# Editing an antibody Fv against a thioredoxin-like protein

The target is a thioredoxin-like fold domain-containing protein from Chloroflexota, possibly represented here by a single domain.

Target sequence: MNSETTAATEAAAGVAAGDTPPPPITLDIFITQHCGNCAYAHEVAADIRQRYPQIRVRLIDLQCTTEPIPEAVFATPTYLLNGRVWSLGNPSPTQIQETLATLCLH

Starting Fv: VH: QVQLVETGGGLVQPGGSLRLSCEASEITSSAYLDTWVRQAPGKGLEWVSLIGDEGYSGLSDSLKGRFTVSRDNSKNTMNLEMNSLRAGDTAVYYCARTTKRRGIIKDVWGQGTTVTVSS VL: AIQLTQSPSSLSASVGDRVTITCQATHDILKALNWYQQKPGKAPKLLIYDASKLQTGVPSRFSGSGFGTTFTFTISSLQPEDIATYFCHQSLDFPSIFGPGTKVEIK

Modelled complex:
Amino acid sequence: MNSETTAATEAAAGVAAGDTPPPPITLDIFITQHCGNCAYAHEVAADIRQRYPQIRVRLIDLQCTTEPIPEAVFATPTYLLNGRVWSLGNPSPTQIQETLATLCLH
Amino acid sequence: QVQLVETGGGLVQPGGSLRLSCEASEITSSAYLDTWVRQAPGKGLEWVSLIGDEGYSGLSDSLKGRFTVSRDNSKNTMNLEMNSLRAGDTAVYYCARTTKRRGIIKDVWGQGTTVTVSS
Amino acid sequence: AIQLTQSPSSLSASVGDRVTITCQATHDILKALNWYQQKPGKAPKLLIYDASKLQTGVPSRFSGSGFGTTFTFTISSLQPEDIATYFCHQSLDFPSIFGPGTKVEIK
Repeated sequence: MNSETTAATEAAAGVAAGDTPPPPITLDIFITQHCGNCAYAHEVAADIRQRYPQIRVRLIDLQCTTEPIPEAVFATPTYLLNGRVWSLGNPSPTQIQETLATLCLH
Repeated sequence: QVQLVETGGGLVQPGGSLRLSCEASEITSSAYLDTWVRQAPGKGLEWVSLIGDEGYSGLSDSLKGRFTVSRDNSKNTMNLEMNSLRAGDTAVYYCARTTKRRGIIKDVWGQGTTVTVSS
Repeated sequence: AIQLTQSPSSLSASVGDRVTITCQATHDILKALNWYQQKPGKAPKLLIYDASKLQTGVPSRFSGSGFGTTFTFTISSLQPEDIATYFCHQSLDFPSIFGPGTKVEIK
């Protein structure tokens, strides 16, 4: 079954959809090697991986990636949560807690 | 095609407050980034803040605690709340919108609004 | 944080002259270097983005080049309406910053 069906069965029956886990929450962090604020972005990524292991965190280096860069990435660091811009620049600890704790309650 | 108009500038005493507004003439369907940039008399251009089309925002570190940026989508405006103003905040304040689509960048600036902080 | 310098800080040239301005970045910014023109009393105007791409409606006498840390802006034949201050601007890292500017005057 595709992701659309998985989302519908996920809401209704966790046991019945035990072979179709919920889609992962993804956090894509776009960085460069020379960006001063990007050093802290590595620390944010590590903290989020530790506190929210259900989140798939990727650090995407603009100088190394072969992936298309989303047009919403105007500069670095930029944080995309589930493909949508969540933070331009590094998020505050409060923003991290309020957003990610809410998403991860389910 | 989009036009930006800043309002809310004026003369204010040190410690005072002002609210600047940047109104866009039309809705932008592509991804965009709005910024405040200021220019003190005879000086260069200084970044103040940014706000994206989905409500996230950033502010220059030196201005945190005194300035706040926000967006009102119902009025198609970006706002800059300025508190605890001091002489160093005297400048022309510009808003700008940057869009990127298929590798092409469009960049639109308002005419600027002047903030003068003097005793 | 990335710092930008420009040289020269000002210049005076005759109509028809070739004018060249250099921008240096302290860190590799790839091609994320833009050039703005600001005429007296007016808002800045984007001329060149991504080091070398002309913005729509910008005359072809304006050009840019560079990659990494060193970038060049050229006016092939200076015109009277080109009296302005020219700023480089990096857009790789937040915060995006402007160079200090180069004032261009006519002799």

The site spanned the target's E71–P77 loop, the T32–N37 region, Q63, and the strand and loop from R84 to G89. Binder residues carry a VH or VL prefix, and numbering is sequential along each chain rather than by an antibody scheme. Every structure and binding outcome here was computed, not measured.

## Round 1: VL D93G

VL D93, in CDR-L3, hydrogen-bonded to target T32 and T76 and packed against C35. With glycine there, the design was predicted to bind more weakly. No reliable pose emerged, but losing the carboxylate and loosening the loop probably both hurt.

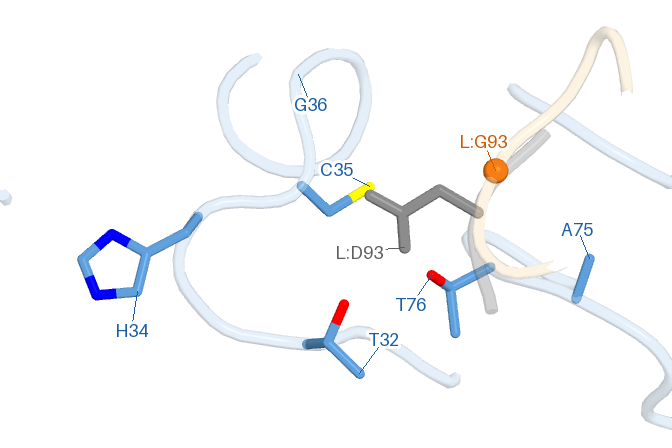
VL D93G near target T32, C35 and T76, with the old side chain gray, the new one orange and target residues blue. Throughout, dashed lines are the polar contacts of just the one model drawn; some don't hold up in repeat predictions, and the text doesn't count them.

## Round 2: VH Y32N and VH R101V

VH Y32 in CDR-H1 grazed target F74, and VH R101 in CDR-H3 grazed E71. The pair of edits came out behind in the prediction. The pose was uncertain, and the loss of an aromatic ring could not be separated from the loss of a positive charge near E71.

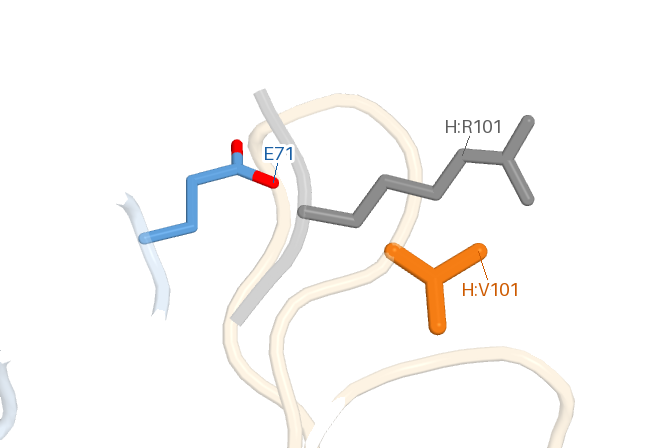
VH R101V near target E71, overlaid on the earlier design's pose.

## Round 3: VL L30Y

VL L30, in CDR-L1, rested against target Q63. The modelled interface deteriorated with tyrosine in its place. The variant had no dependable pose, though a rigid ring may suit this spot less well than leucine.

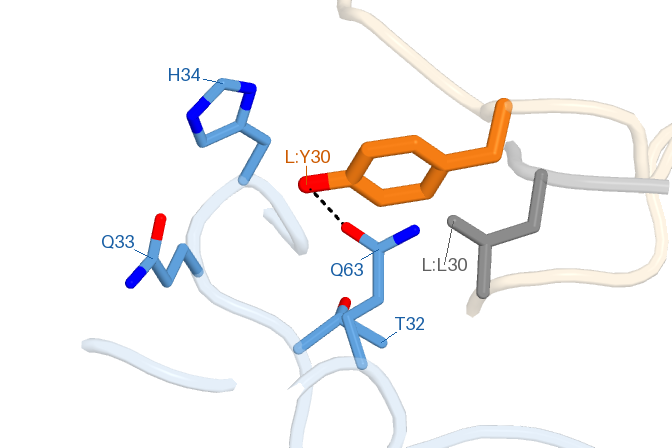
VL L30Y beside target T32, H34 and Q63.

## Round 4: VL S91D

VL S91, in CDR-L3, only brushed target F74 and A75. Aspartate was predicted to weaken binding. Its placement was unresolved, but a short acidic side chain may be hard to keep hydrated beside those nonpolar residues.

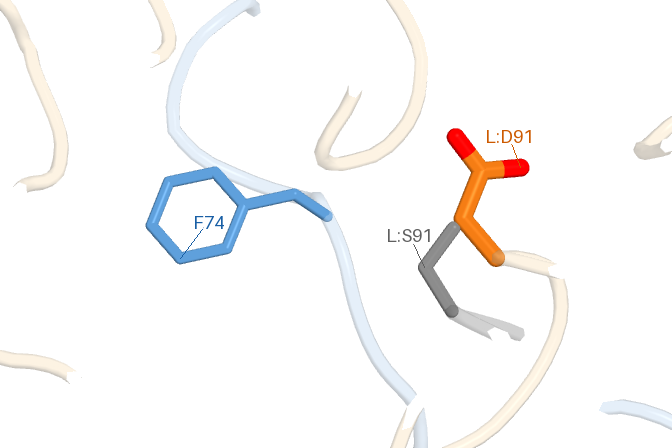
VL S91D near target F74.

## Round 5: VH L33K and VH G103T

VH L33 in CDR-H1 packed against target F74, while VH G103 in CDR-H3 hardly reached E71. This variant came out far behind in the prediction and lacked a trustworthy pose. Lysine may have spoiled a hydrophobic contact, or threonine may have strained a loop that needed glycine.

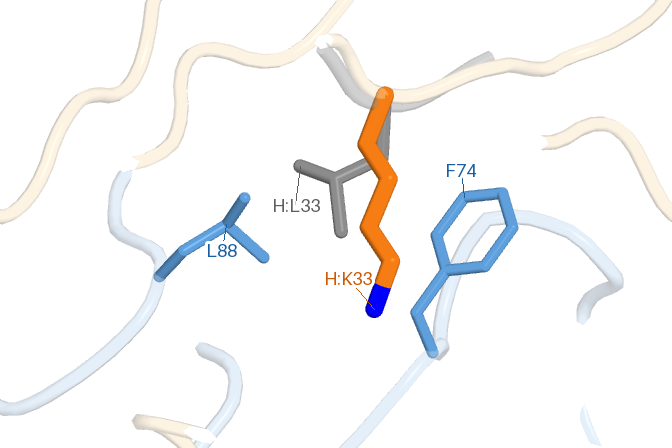
VH L33K near target F74 and L88, overlaid on the earlier design's pose.

## Round 6: VH K100H and VL L92I

VH K100 in CDR-H3 lay against target E71 and F74 and hydrogen-bonded to the V73 backbone. VL L92 in CDR-L3 touched T32 and bonded to T76 through its own backbone. The modelled interface deteriorated sharply, leaving no reliable pose. Histidine lacks lysine's reach, and isoleucine branches close to the backbone, so either could have been responsible.

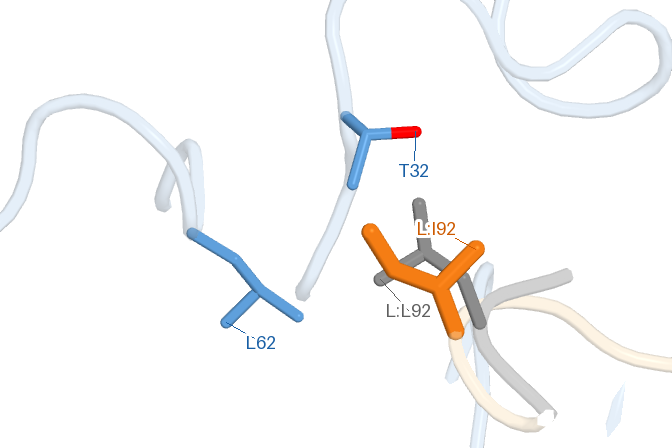
VL L92I near target T32 and L62, overlaid on the earlier design's pose.

## Round 7: VH G52N and VH Y56P

In CDR-H2, VH G52 had no stable target contact, and VH Y56 packed against S87 and L88. The variant was predicted to bind much more tightly and became the best design so far. VH N52 now met L88, while VH P56 lay against V85, W86 and L88. A stiffer loop may have fitted this hydrophobic stretch better, although neither edit was tested alone.

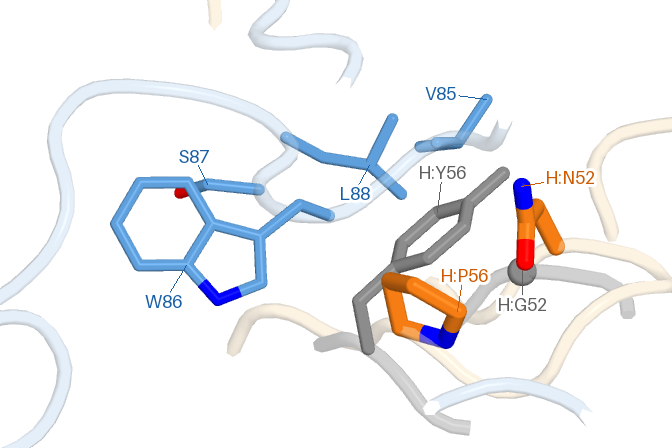
VH G52N and VH Y56P beside target V85, W86, S87 and L88.

## Round 8: VL K31R and VL F94N

VL K31 in CDR-L1 made no lasting contact. VL F94 in CDR-L3 packed against target A75, T76, L88 and G89, with backbone hydrogen bonds to N37 and T76. Together the edits came out behind in the prediction. VL R31 remained unengaged. VL N94 kept both bonds and added one to the P77 backbone, but retained only the A75 packing, while VH N52 shifted from L88 to V85. Reduced hydrophobic coverage was a plausible cause.

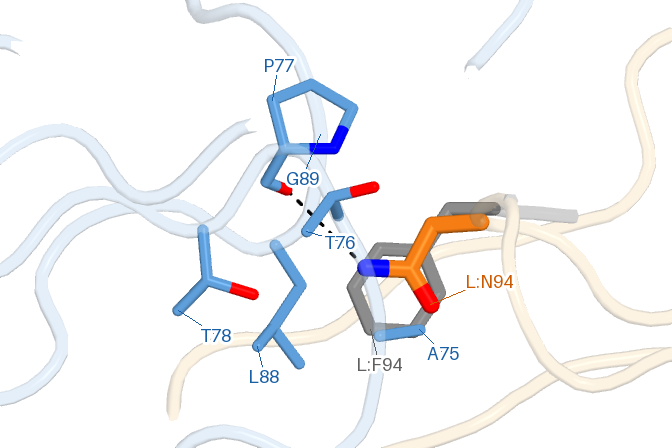
VL F94N near target A75, T76, P77, L88 and G89.

## Round 9: VH L33I and VL L30F

VH L33 sat against target F74, and VL L30 against H34 and Q63. Predicted binding was weaker with these edits. VH I33 still met F74, and VL F30 even added T32, so the contacts did not explain the loss. Round 3 hinted that the aromatic ring was at fault.

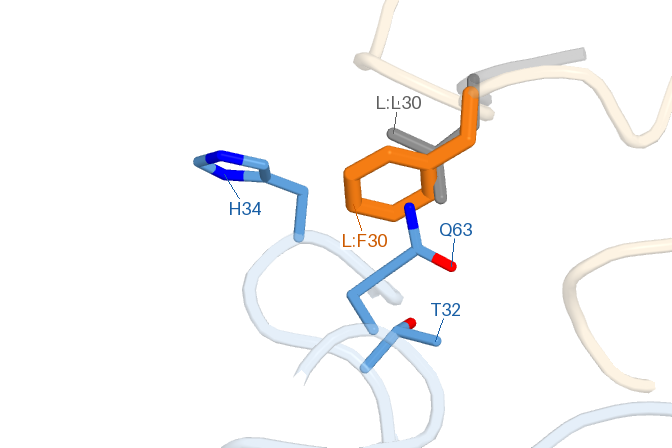
VL L30F beside target T32, H34 and Q63.

## Round 10: VH G58L

VH G58, in CDR-H2, had no persistent contact with the target. The modelled interface improved with leucine, and the edit joined those from round 7 in the best design so far. VH L58 only skimmed L88, but VH N52 gained packing against V85, and VH E54 against R84. Leucine may therefore have helped indirectly, by settling the loop.

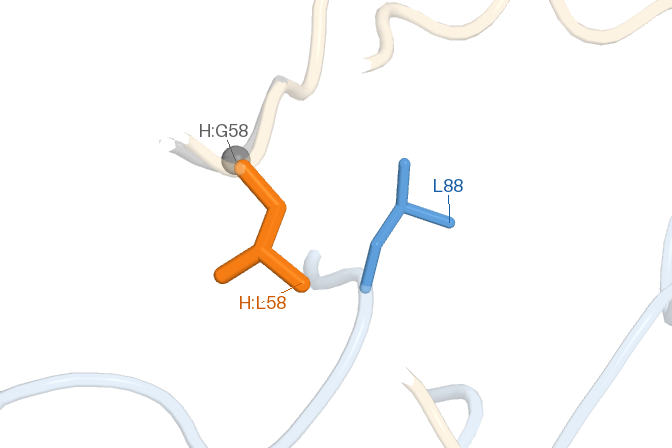
VH G58L near target L88.

## Round 11: VH E54W and VL S91R

VH E54 in CDR-H2 packed against target R84 and hydrogen-bonded to the V85 backbone, while VL S91 brushed F74 and A75. The prediction was essentially unchanged, and neither edit was kept. VH W54 still met R84 but lost the hydrogen bond, and VL R91 remained marginal. Unlike aspartate, arginine may be long enough to carry its charge away, though opposing effects could also have cancelled.

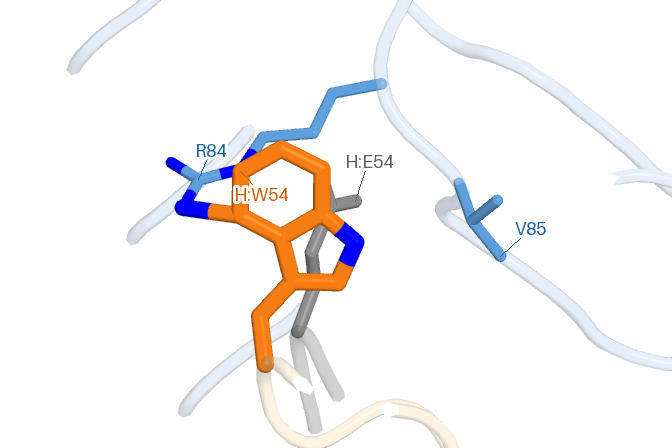
VH E54W beside target R84 and V85.

## Round 12: VH R102N

VH R102, in CDR-H3, hydrogen-bonded to target E71 through its backbone. Asparagine came out about level in the prediction and was not adopted. The bond survived, suggesting that the main chain mattered more here than the charge.

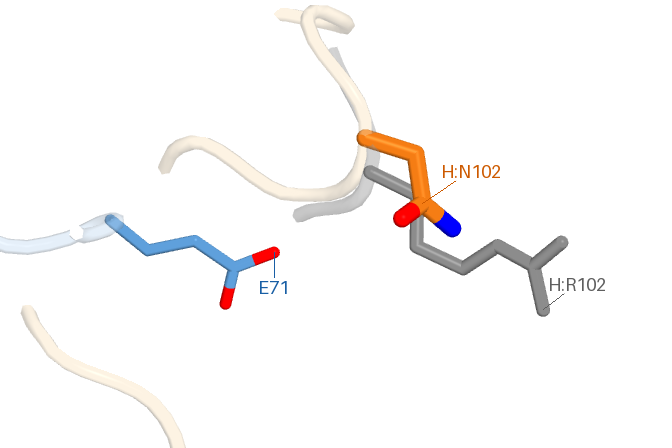
VH R102N near target E71.

## Round 13: VL L92F and VL F94N

VL L92 packed against target H34, and VL F94 against A75 and L88. Both backbones bonded to T76, and that of VL F94 also to N37. The variant was predicted to bind much more weakly. VL F92 kept its bonds and spread across T32, H34 and C35, but VL N94 made only glancing contacts. VL D93 traded its C35 and G36 contacts for a bond to N37. The two edits together may have unseated CDR-L3.

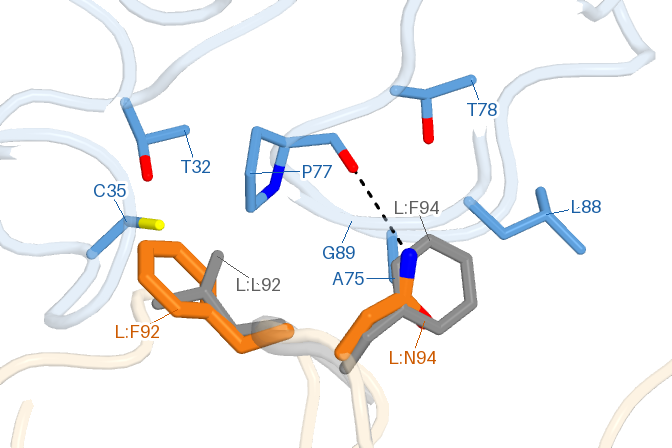
VL L92F and VL F94N near target T32, C35, A75 and L88.

## Round 14: VH R101K and VL F94N

VH R101 by now packed against target E71, and VL F94 still covered A75 and L88. The modelled interface deteriorated with these replacements. VH K101 scarcely reached E71. VL N94 kept its backbone bonds and added bonds to T78 and the P77 backbone, but lost L88. As in round 8, extra polar contacts apparently failed to replace the ring's packing, although this edit was never isolated.

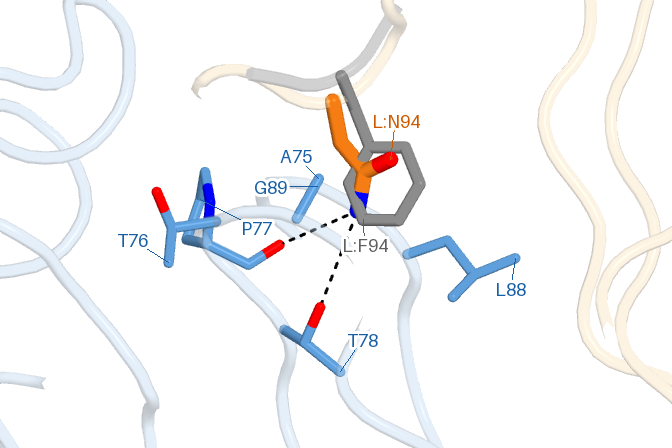
VL F94N among target A75, T76, P77, T78 and L88.

## Round 15: VL P95N

VL P95, in CDR-L3, had no consistent target contact. Asparagine came out ahead in the prediction and was kept, although it made none either. VL L30 gained target T32 and VL L92 gained C35, while VL D93 lost C35 and G36, and VL F94 lost its bond to N37. Removing proline may have let the loop resettle, but these mixed changes did not clearly explain the gain.

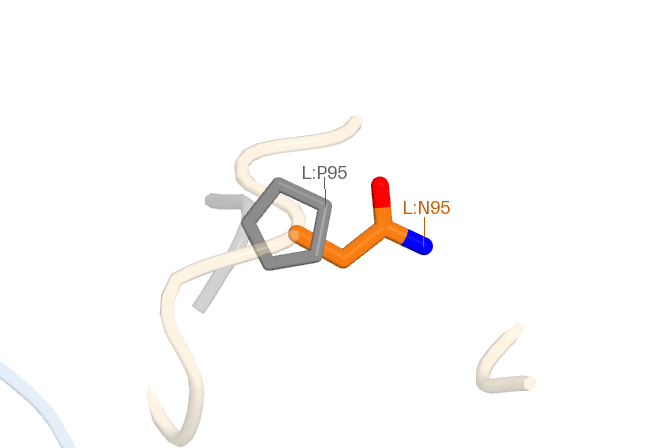
VL P95N, with no target residue close enough to be drawn.

## The best design and what the target wants

The best design combined VH G52N, VH Y56P, VH G58L and VL P95N. It had a confidently modelled interface and was predicted to bind much more tightly than the starting Fv.

Final Fv: VH: QVQLVETGGGLVQPGGSLRLSCEASEITSSAYLDTWVRQAPGKGLEWVSLINDEGPSLLSDSLKGRFTVSRDNSKNTMNLEMNSLRAGDTAVYYCARTTKRRGIIKDVWGQGTTVTVSS VL: AIQLTQSPSSLSASVGDRVTITCQATHDILKALNWYQQKPGKAPKLLIYDASKLQTGVPSRFSGSGFGTTFTFTISSLQPEDIATYFCHQSLDFNSIFGPGTKVEIK

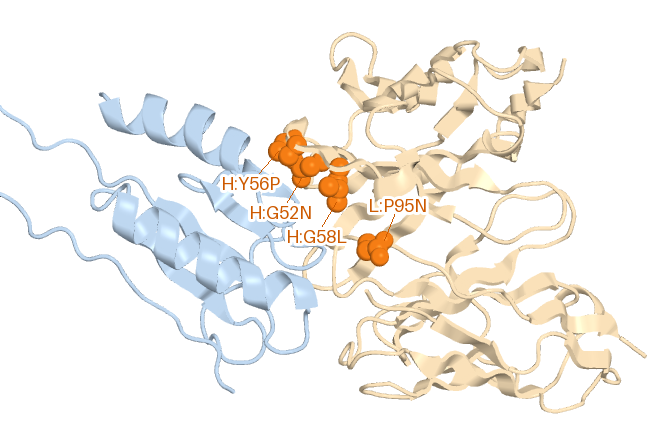
The final complex, with the target pale blue, the binder pale orange and side chains that differ from the start as orange spheres.

The predictions favored covering target F74 with VH L33, VH T98 and the long side chain of VH K100, which also bonded to the V73 backbone. At E71, they supported keeping VH R101, while VH position 102 accepted asparagine. Along R84–L88, they favored VH N52 with VH P56, backed by hydrophobic VH L58.

In the light chain, they favored leucine at VL positions 30 and 92 beside target H34, the VL L92 backbone bonds to T76, an aromatic VL F94 over A75 and L88, and asparagine over proline at VL position 95.

They argued against aromatics at VL position 30, aspartate at VL position 91 and glycine at VL position 93. Less certainly, because the edits came in pairs, they also disfavored asparagine at VL position 94 and the replacements tried for VH L33, VH K100 and VL L92.